# Editing a minibinder against a helix and strand of a NO VEIN domain protein

The binder covers a surface where a helix runs beside an exposed strand, with hydrophobic side chains bordered by amides and lysines. This surface belongs to a bacterial Protein NO VEIN C-terminal domain-containing protein.

Target sequence: MDYSIQSKNFKRIGDRGEQIVVMAERQTLLNNGRKDLAENVDQVSKRDDSLGYDIQSYDIDGKEKYIEVKSTLKLVGYSNVYISANELAIAESKDNYYFYIVYDVGNKKPKIWKIKGIDFLKDKSIEMNPVIYKIKFKTK

Starting minibinder, 81 residues: QNPSSSGAEEQEFDFDFMEKLLEAVKKGPPAKSEEGRLEKIRAYFKTPEEKAEFDEYFKNNPKLFEFLLKNPEEFLALFFR

A model of the two together, with the target as the first chain:
């Protein structure tokens, strides 16, 4: 068994999830006659992972769309997603911002659950709990 | 055009099939026509089950395959990195 292909090619579940989302976005845009938009889907996280989103894509009508990808090996359903303070701030401020949660990311037919950032922050069926506090001590 | 009222929606993506398709287009022999190209790509799917998957994907993704068959090099550049 070629362990290096399975382990190293999926060095990070996130890398696979982002690849899946890029391909899915381009396929959707092509199937809707928007080759022009499909060509411009951009995995920005390869250049800058501090932006608070991973992929810049488009709605079919050409409106820019910003996607943060969260990946899990678990099947679609009940899963915890961890969101940084930076991502939360971007979701509040950036128009047309989405979280795409890629379930079953290691398998043949992963599922993508798309949540618009505005709806995510306002959806009462979604429970948000703080996980990590950064404590700063002011010293002179 | 049919946004979810809550903004949430689910999409299944056949990643395994797409990877196989990309390899078939990349490694496929040259073809003289779009129909010939389709047949050669399909031949890369060996088993009857794989051919059935190909035929279903082709049926369900007509504009994707239209682009692929007319512009295979551009298709590869768009998806295969």

All structures and outcomes are computed rather than measured, with each effect judged by a structure prediction model's interface score.

The binder's N-terminal segment makes backbone hydrogen bonds to target K108, P110, I112 and K114, and sets its F13 and F15 against target I20 and M23. Its later helices cover target R26, Q27, L30 and N31. Each variant is built on and compared with the template, the best design so far.

## D to L at position 14, Y to G at 57, L to I at 64

This variant is far inferior by the score, and its pose is too uncertain to read. The edits remove a salt bridge to target K109 and a hydrogen bond to Q27, and alter a side chain lying against L30. Glycine may also destabilize the binder's third helix.

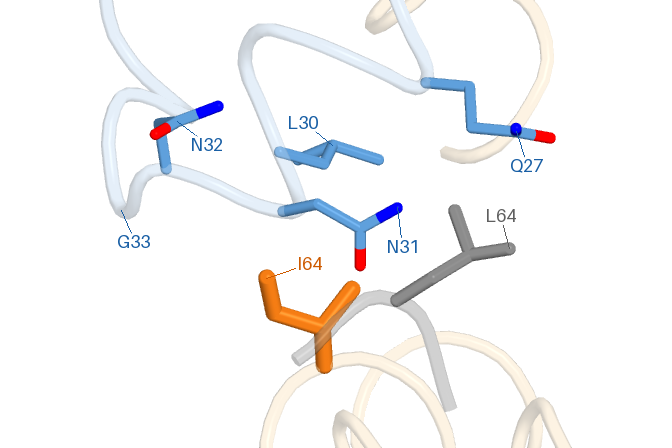
L to I at position 64 on the template's pose, near target Q27, L30 and N31 (old side chain gray, new orange, target blue). Each close-up shows one of several predicted models, with close polar atoms joined by dashes; the discussion ignores those that don't recur across predictions.

## F to L at position 15, F to M at 79, R to K at 81

The predicted effect is positive, and this becomes the template. Binder L15 keeps target I20 and the backbone bond to K108, shedding the ring's wider contacts. Binder M79 still rests on target M23 and R26. Where arginine put like charge near target R26, lysine makes hydrogen bonds involving R26 and the E39 backbone. A better seated C-terminus may contribute, though no edit is isolated.

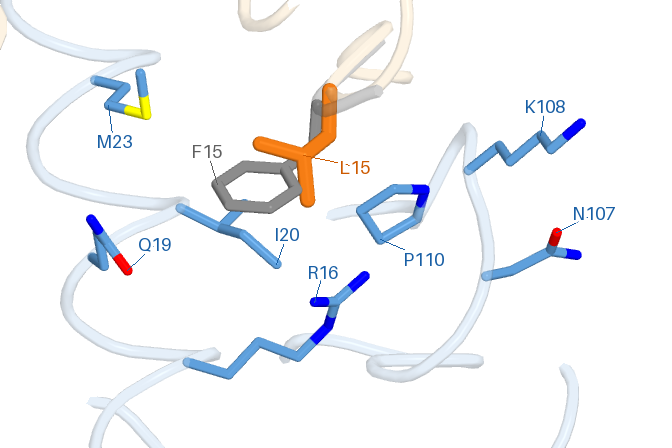
F to L at position 15, beside target I20, M23 and K108.

## Q to Y at position 11, L to M at 64, L to I at 78

This combination is predicted to bind better and is carried forward. Binder Y11 keeps the backbone bond to target I112, trading a hydrogen bond to K114 for packing on A24 and I112. Methionine preserves the contacts at 64, while isoleucine at 78 lets go of target L30. The ring may help by spanning helix and strand, but the gain belongs to the whole set.

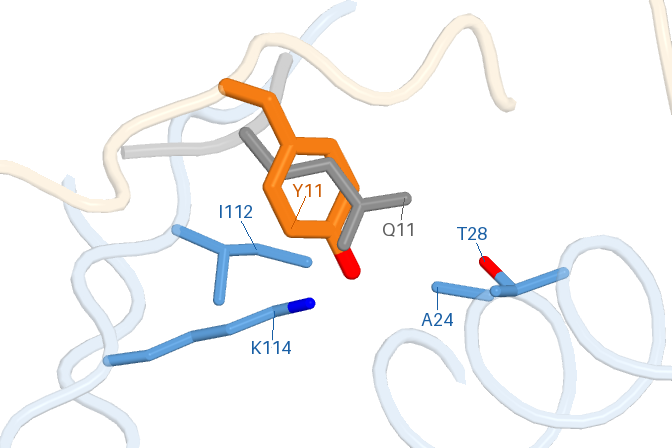
Q to Y at position 11, among target A24, I112 and K114.

## A to E at position 8, E to M at 10, L to F at 15

The score hardly moves, so the template stays. Binder position 8 loses target W113, while methionine at 10 reaches beyond K111 to V76, Y103 and W113. Phenylalanine regains target R16, Q19 and P110. Touching more surface brings no net advantage here.

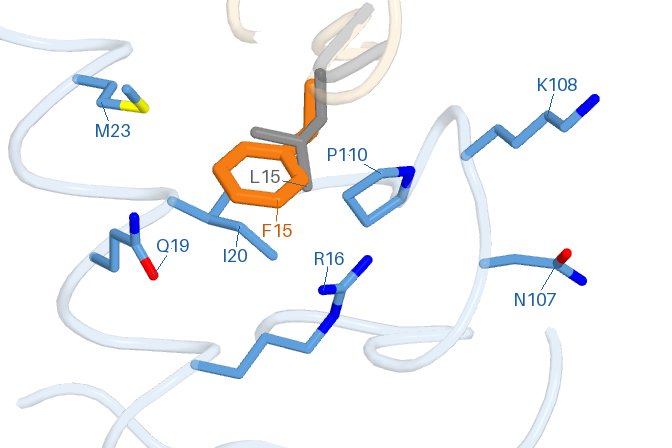
L to F at position 15, near target R16, Q19, I20 and M23.

## P to Q at position 3, E to M at 10, K to G at 63

The calculation has no real preference. Binder position 3 stays free, and methionine again adds target V76 and W113. Glycine gives up packing on target N31 and N32 but keeps the backbone hydrogen bond to N31. These changes may cancel, or each may matter little.

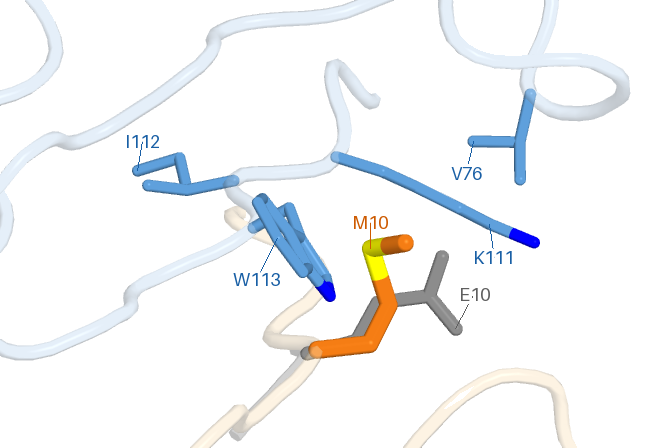
E to M at position 10, beside target V76, K111 and W113.

## N to Y at position 61, K to R at 63, F to Y at 67

Predicted binding is about the same. Binder Y61 adds packing and a hydrogen bond to target Q27. The two conservative edits preserve their contacts, arginine with target N31 and N32, tyrosine with L30 and K35.

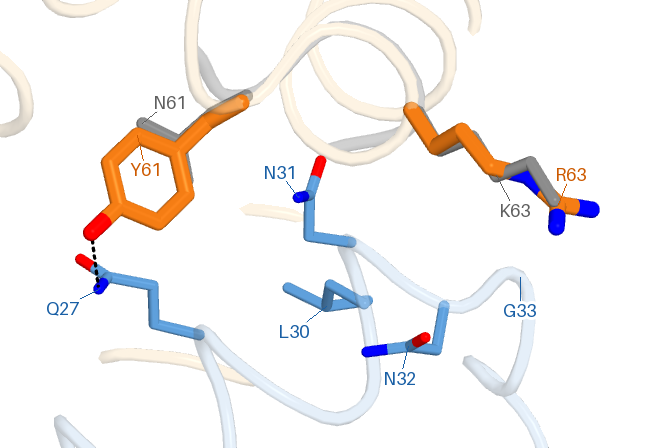
K to R at position 63 and N to Y at 61, around target Q27 and N31.

## F to L at position 13, D to W at 14, K to Y at 63

These edits are strongly disfavored by the calculation. Leucine still covers target M23 and A24, but tryptophan cannot keep the salt bridge to K109, and tyrosine loses N32. Backbone bonds from binder positions 13 and 16 to target P110 and K108 also disappear, suggesting a poorly seated segment without singling out an edit.

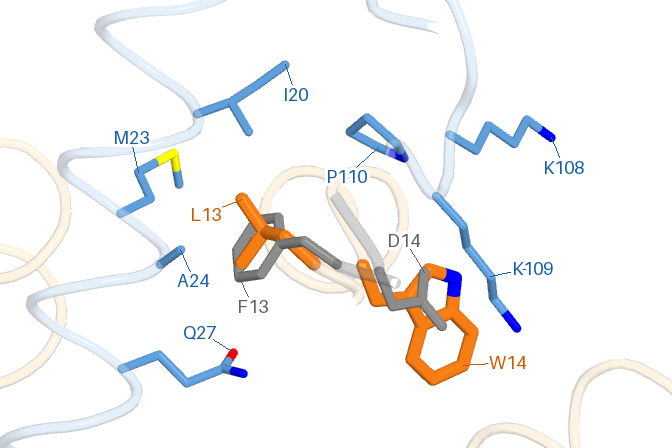
F to L at position 13 and D to W at 14, near target M23, K109 and P110.

## D to E at position 16, K to G at 63, E to S at 74

The predicted effect is neutral. Glutamate keeps aspartate's interactions with target K108, and glycine again retains the backbone bond to N31. Serine loses a salt bridge to target K35 but also removes an acid near E39, possibly an even trade.

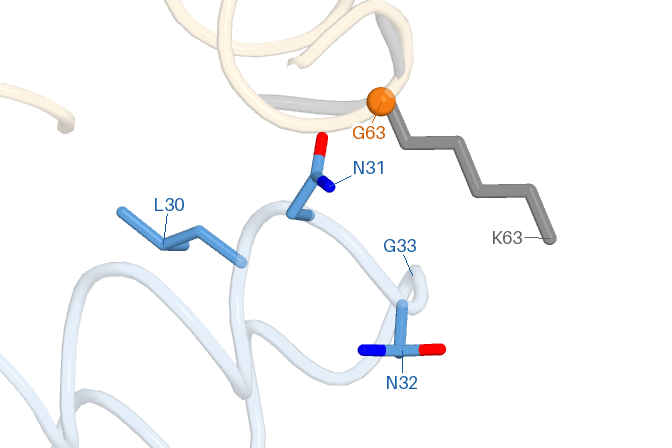
K to G at position 63, beside target N31 and N32.

## Y to T at position 11, E to R at 12, L to S at 22

This variant scores about level with the template. Threonine loses the ring's packing but holds the backbone bond to target I112, so tyrosine appears dispensable here. Arginine lies against target K109 and K111 despite their charge, and serine gives up only a glancing contact with M23.

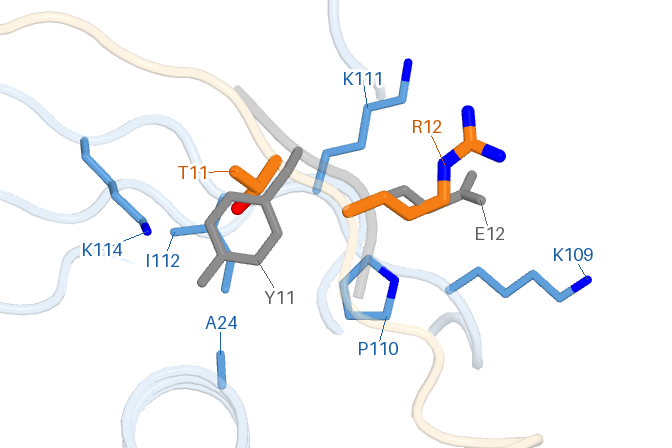
Y to T at position 11 and E to R at 12, along target K109, K111 and I112.

## D to Y at position 14, N to E at 61, K to A at 81

Together these are predicted to weaken binding greatly, and no reliable pose emerges. In the template, the replaced residues pair with target K109, rest on N31, and hydrogen-bond to R26 and E39, respectively. Disturbing several separate polar sites at once may be too costly.

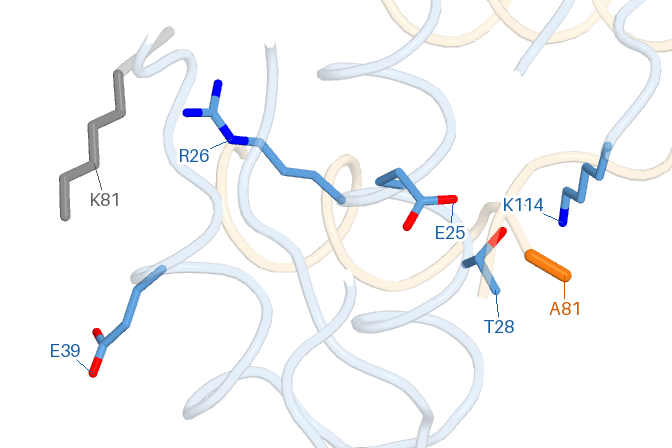
K to A at position 81 on the template's pose, near target R26 and E39.

## A to L at position 8, Y to M at 57, M to F at 64

Little changes by the score. Binder position 8 shifts from target W113 to I115. Methionine loses the hydrogen bond to target Q27, but binder N61 supplies one, perhaps compensating. Phenylalanine keeps the contacts at 64, suggesting room for a ring.

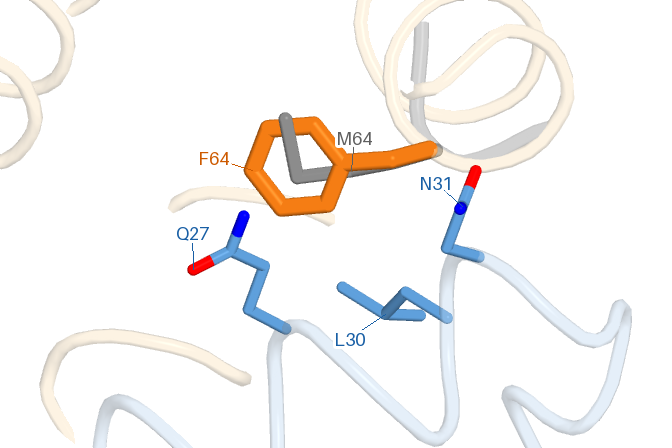
M to F at position 64, against target Q27, L30 and N31.

## F to L at position 13, M to W at 64, M to Q at 79

The variant is neither favored nor disfavored. Leucine touches target I20 and M23 and this time keeps the P110 backbone bond, so it seems insufficient to explain the earlier drop. Tryptophan preserves the contacts at 64. Glutamine moves its packing to target Q27 and L30 and hydrogen-bonds to the M23 and Q27 backbone.

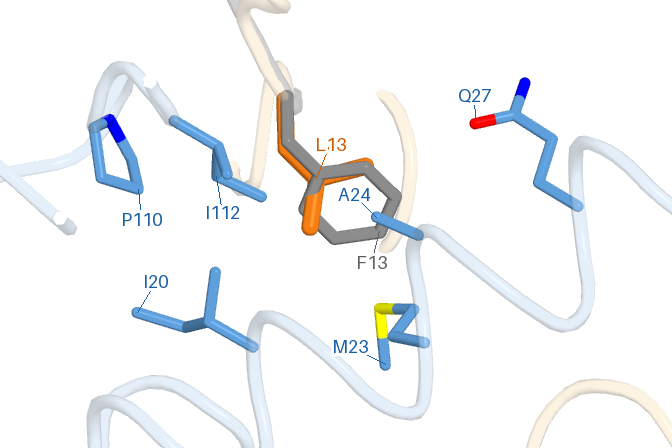
F to L at position 13, near target I20, M23 and P110.

## E to G at position 9, D to E at 16, K to R at 81

No appreciable effect is predicted. Glycine loses packing on target K114 but keeps the backbone bond, which needs no side chain. Glutamate stays on target K108 without the salt bridge, and arginine preserves lysine's hydrogen bonds to R26 and E39.

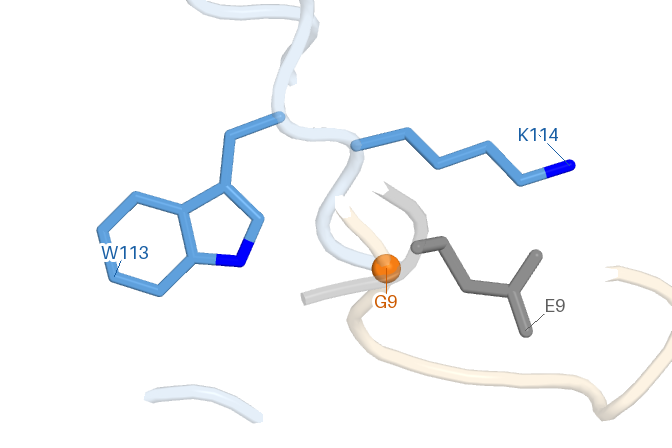
E to G at position 9, beside target W113 and K114.

## K to S at position 63, M to L at 79, K to Y at 81

The predicted effect is strongly negative, and the pose shifts. Tyrosine leaves target R26 and E39 for I13, R16 and G106, serine moves from N31 to L30 and K35, and leucine finds no lasting partner. The binder's C-terminal helices appear to have lost their footing.

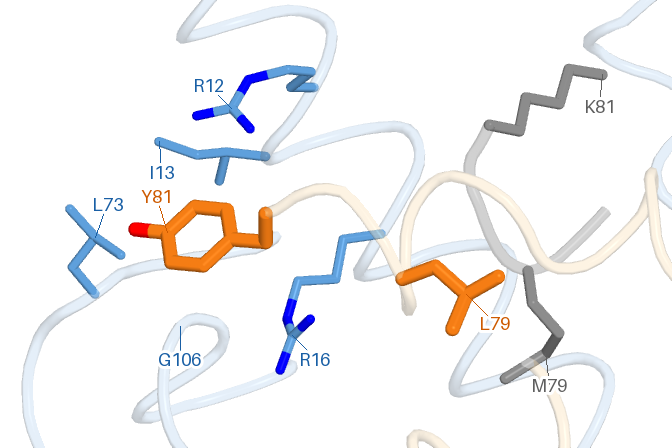
K to Y at position 81 and M to L at 79, near target I13, R16 and G106, with the template overlaid on the new pose.

## G to N at position 7, E to R at 12, L to I at 22

This design is predicted to bind about as well as the template. Asparagine reaches target D119, isoleucine settles on M23, and arginine leaves K109. Binder Y11 gains hydrogen bonds to target A24 and E25, perhaps offsetting lost backbone bonds to P110 and K108.

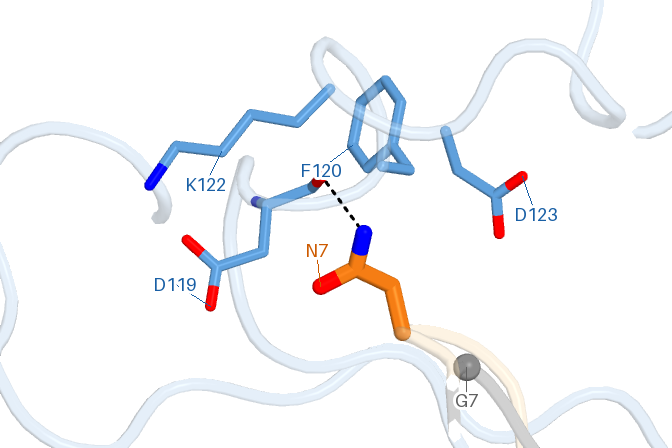
G to N at position 7, near target D119, with the template overlaid on the new pose.

## F to T at position 13, L to I at 15, F to H at 67

By the score, the result is much inferior. Threonine keeps its backbone bond but loses target M23 and A24, and histidine loses L30. Isoleucine adds packing on target K108 and P110. The likeliest cost is replacing hydrophobic rings with smaller, more polar groups along the target helix.

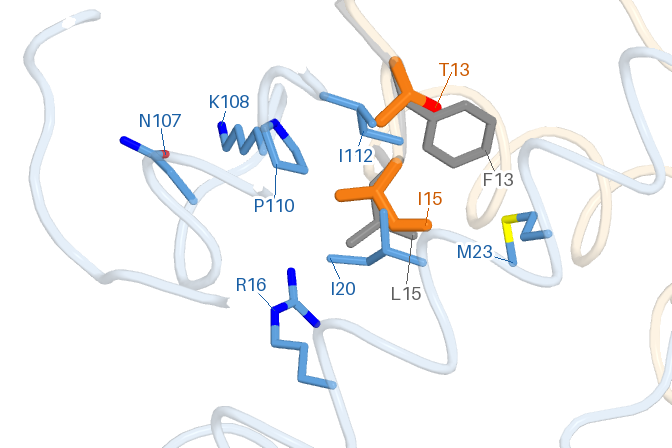
L to I at position 15 and F to T at 13, near target I20, M23 and P110.

## E to G at position 9, Y to E at 11, D to F at 14

The calculation finds little difference. Glycine loses the backbone bond to target K114, while glutamate at 11 forms a salt bridge with that lysine. Phenylalanine rests on target K109 without pairing charges, so that salt bridge appears dispensable in this setting.

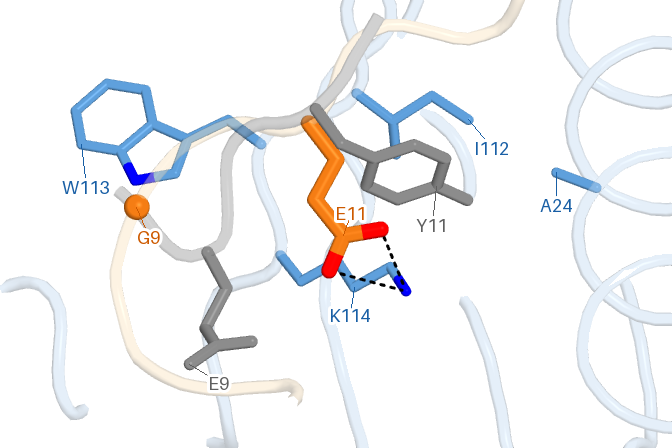
Y to E at position 11 and E to G at 9, beside target I112 and K114.

## I to L at position 78, M to L at 79, K to R at 81

This variant is predicted to bind worse. Binder L78 regains target L30, but leucine at 79 only grazes M23 and L30 and loses R26. Arginine again brings like charge near target R26. Since arginine is tolerated in another variant, poorer packing at 79 is a plausible contributor.

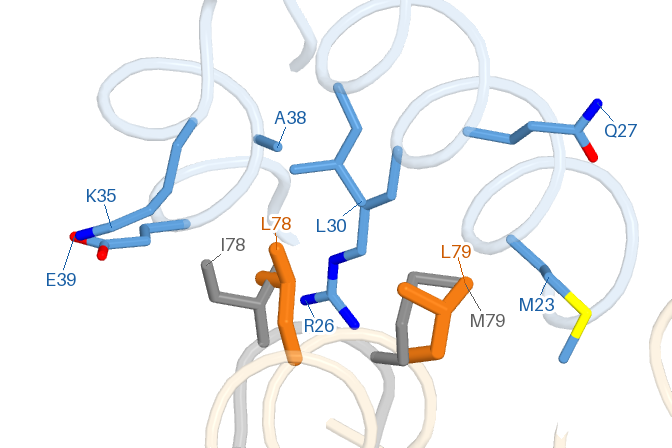
I to L at position 78 and M to L at 79, near target M23, R26 and L30.

## What the predictions favor

The best design carries six edits: Q to Y at position 11, F to L at 15, L to M at 64, L to I at 78, F to M at 79 and R to K at 81.

Final sequence: QNPSSSGAEEYEFDLDFMEKLLEAVKKGPPAKSEEGRLEKIRAYFKTPEEKAEFDEYFKNNPKMFEFLLKNPEEFLAIMFK

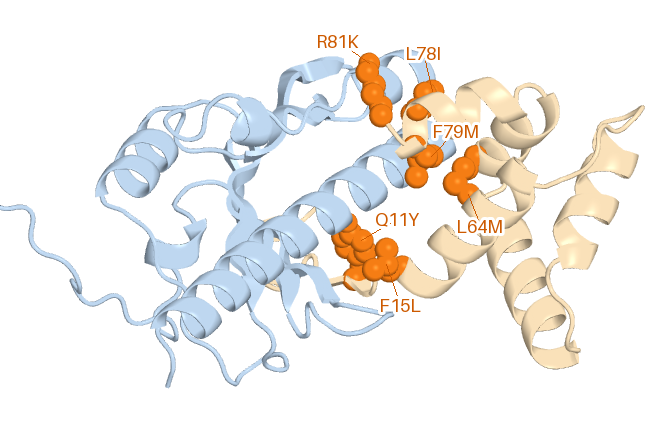
The final complex, with target pale blue, binder pale orange and edited side chains as orange spheres.

The predictions favor a binder whose backbone at positions 9 to 16 pairs with target K108 to K114, with considerable side-chain freedom at 9 to 12. They favor phenylalanine or leucine at 13 and 15 over target I20, M23 and A24. Around target L30, they accept methionine or an aromatic at 64, and phenylalanine or tyrosine at 67. Near target R26 and E39, the preferred binder set is I78, M79 and K81, with glutamine at 79 or arginine at 81 tolerated in some combinations.

The calculation disfavors combinations containing threonine at 13 with histidine at 67, glycine at 57, leucine at 79, or alanine or tyrosine at 81. Aspartate is the safer choice at 14, since most variants replacing it fall sharply. Because the edits come in groups, these are warnings about combinations, and no single residue is proven responsible.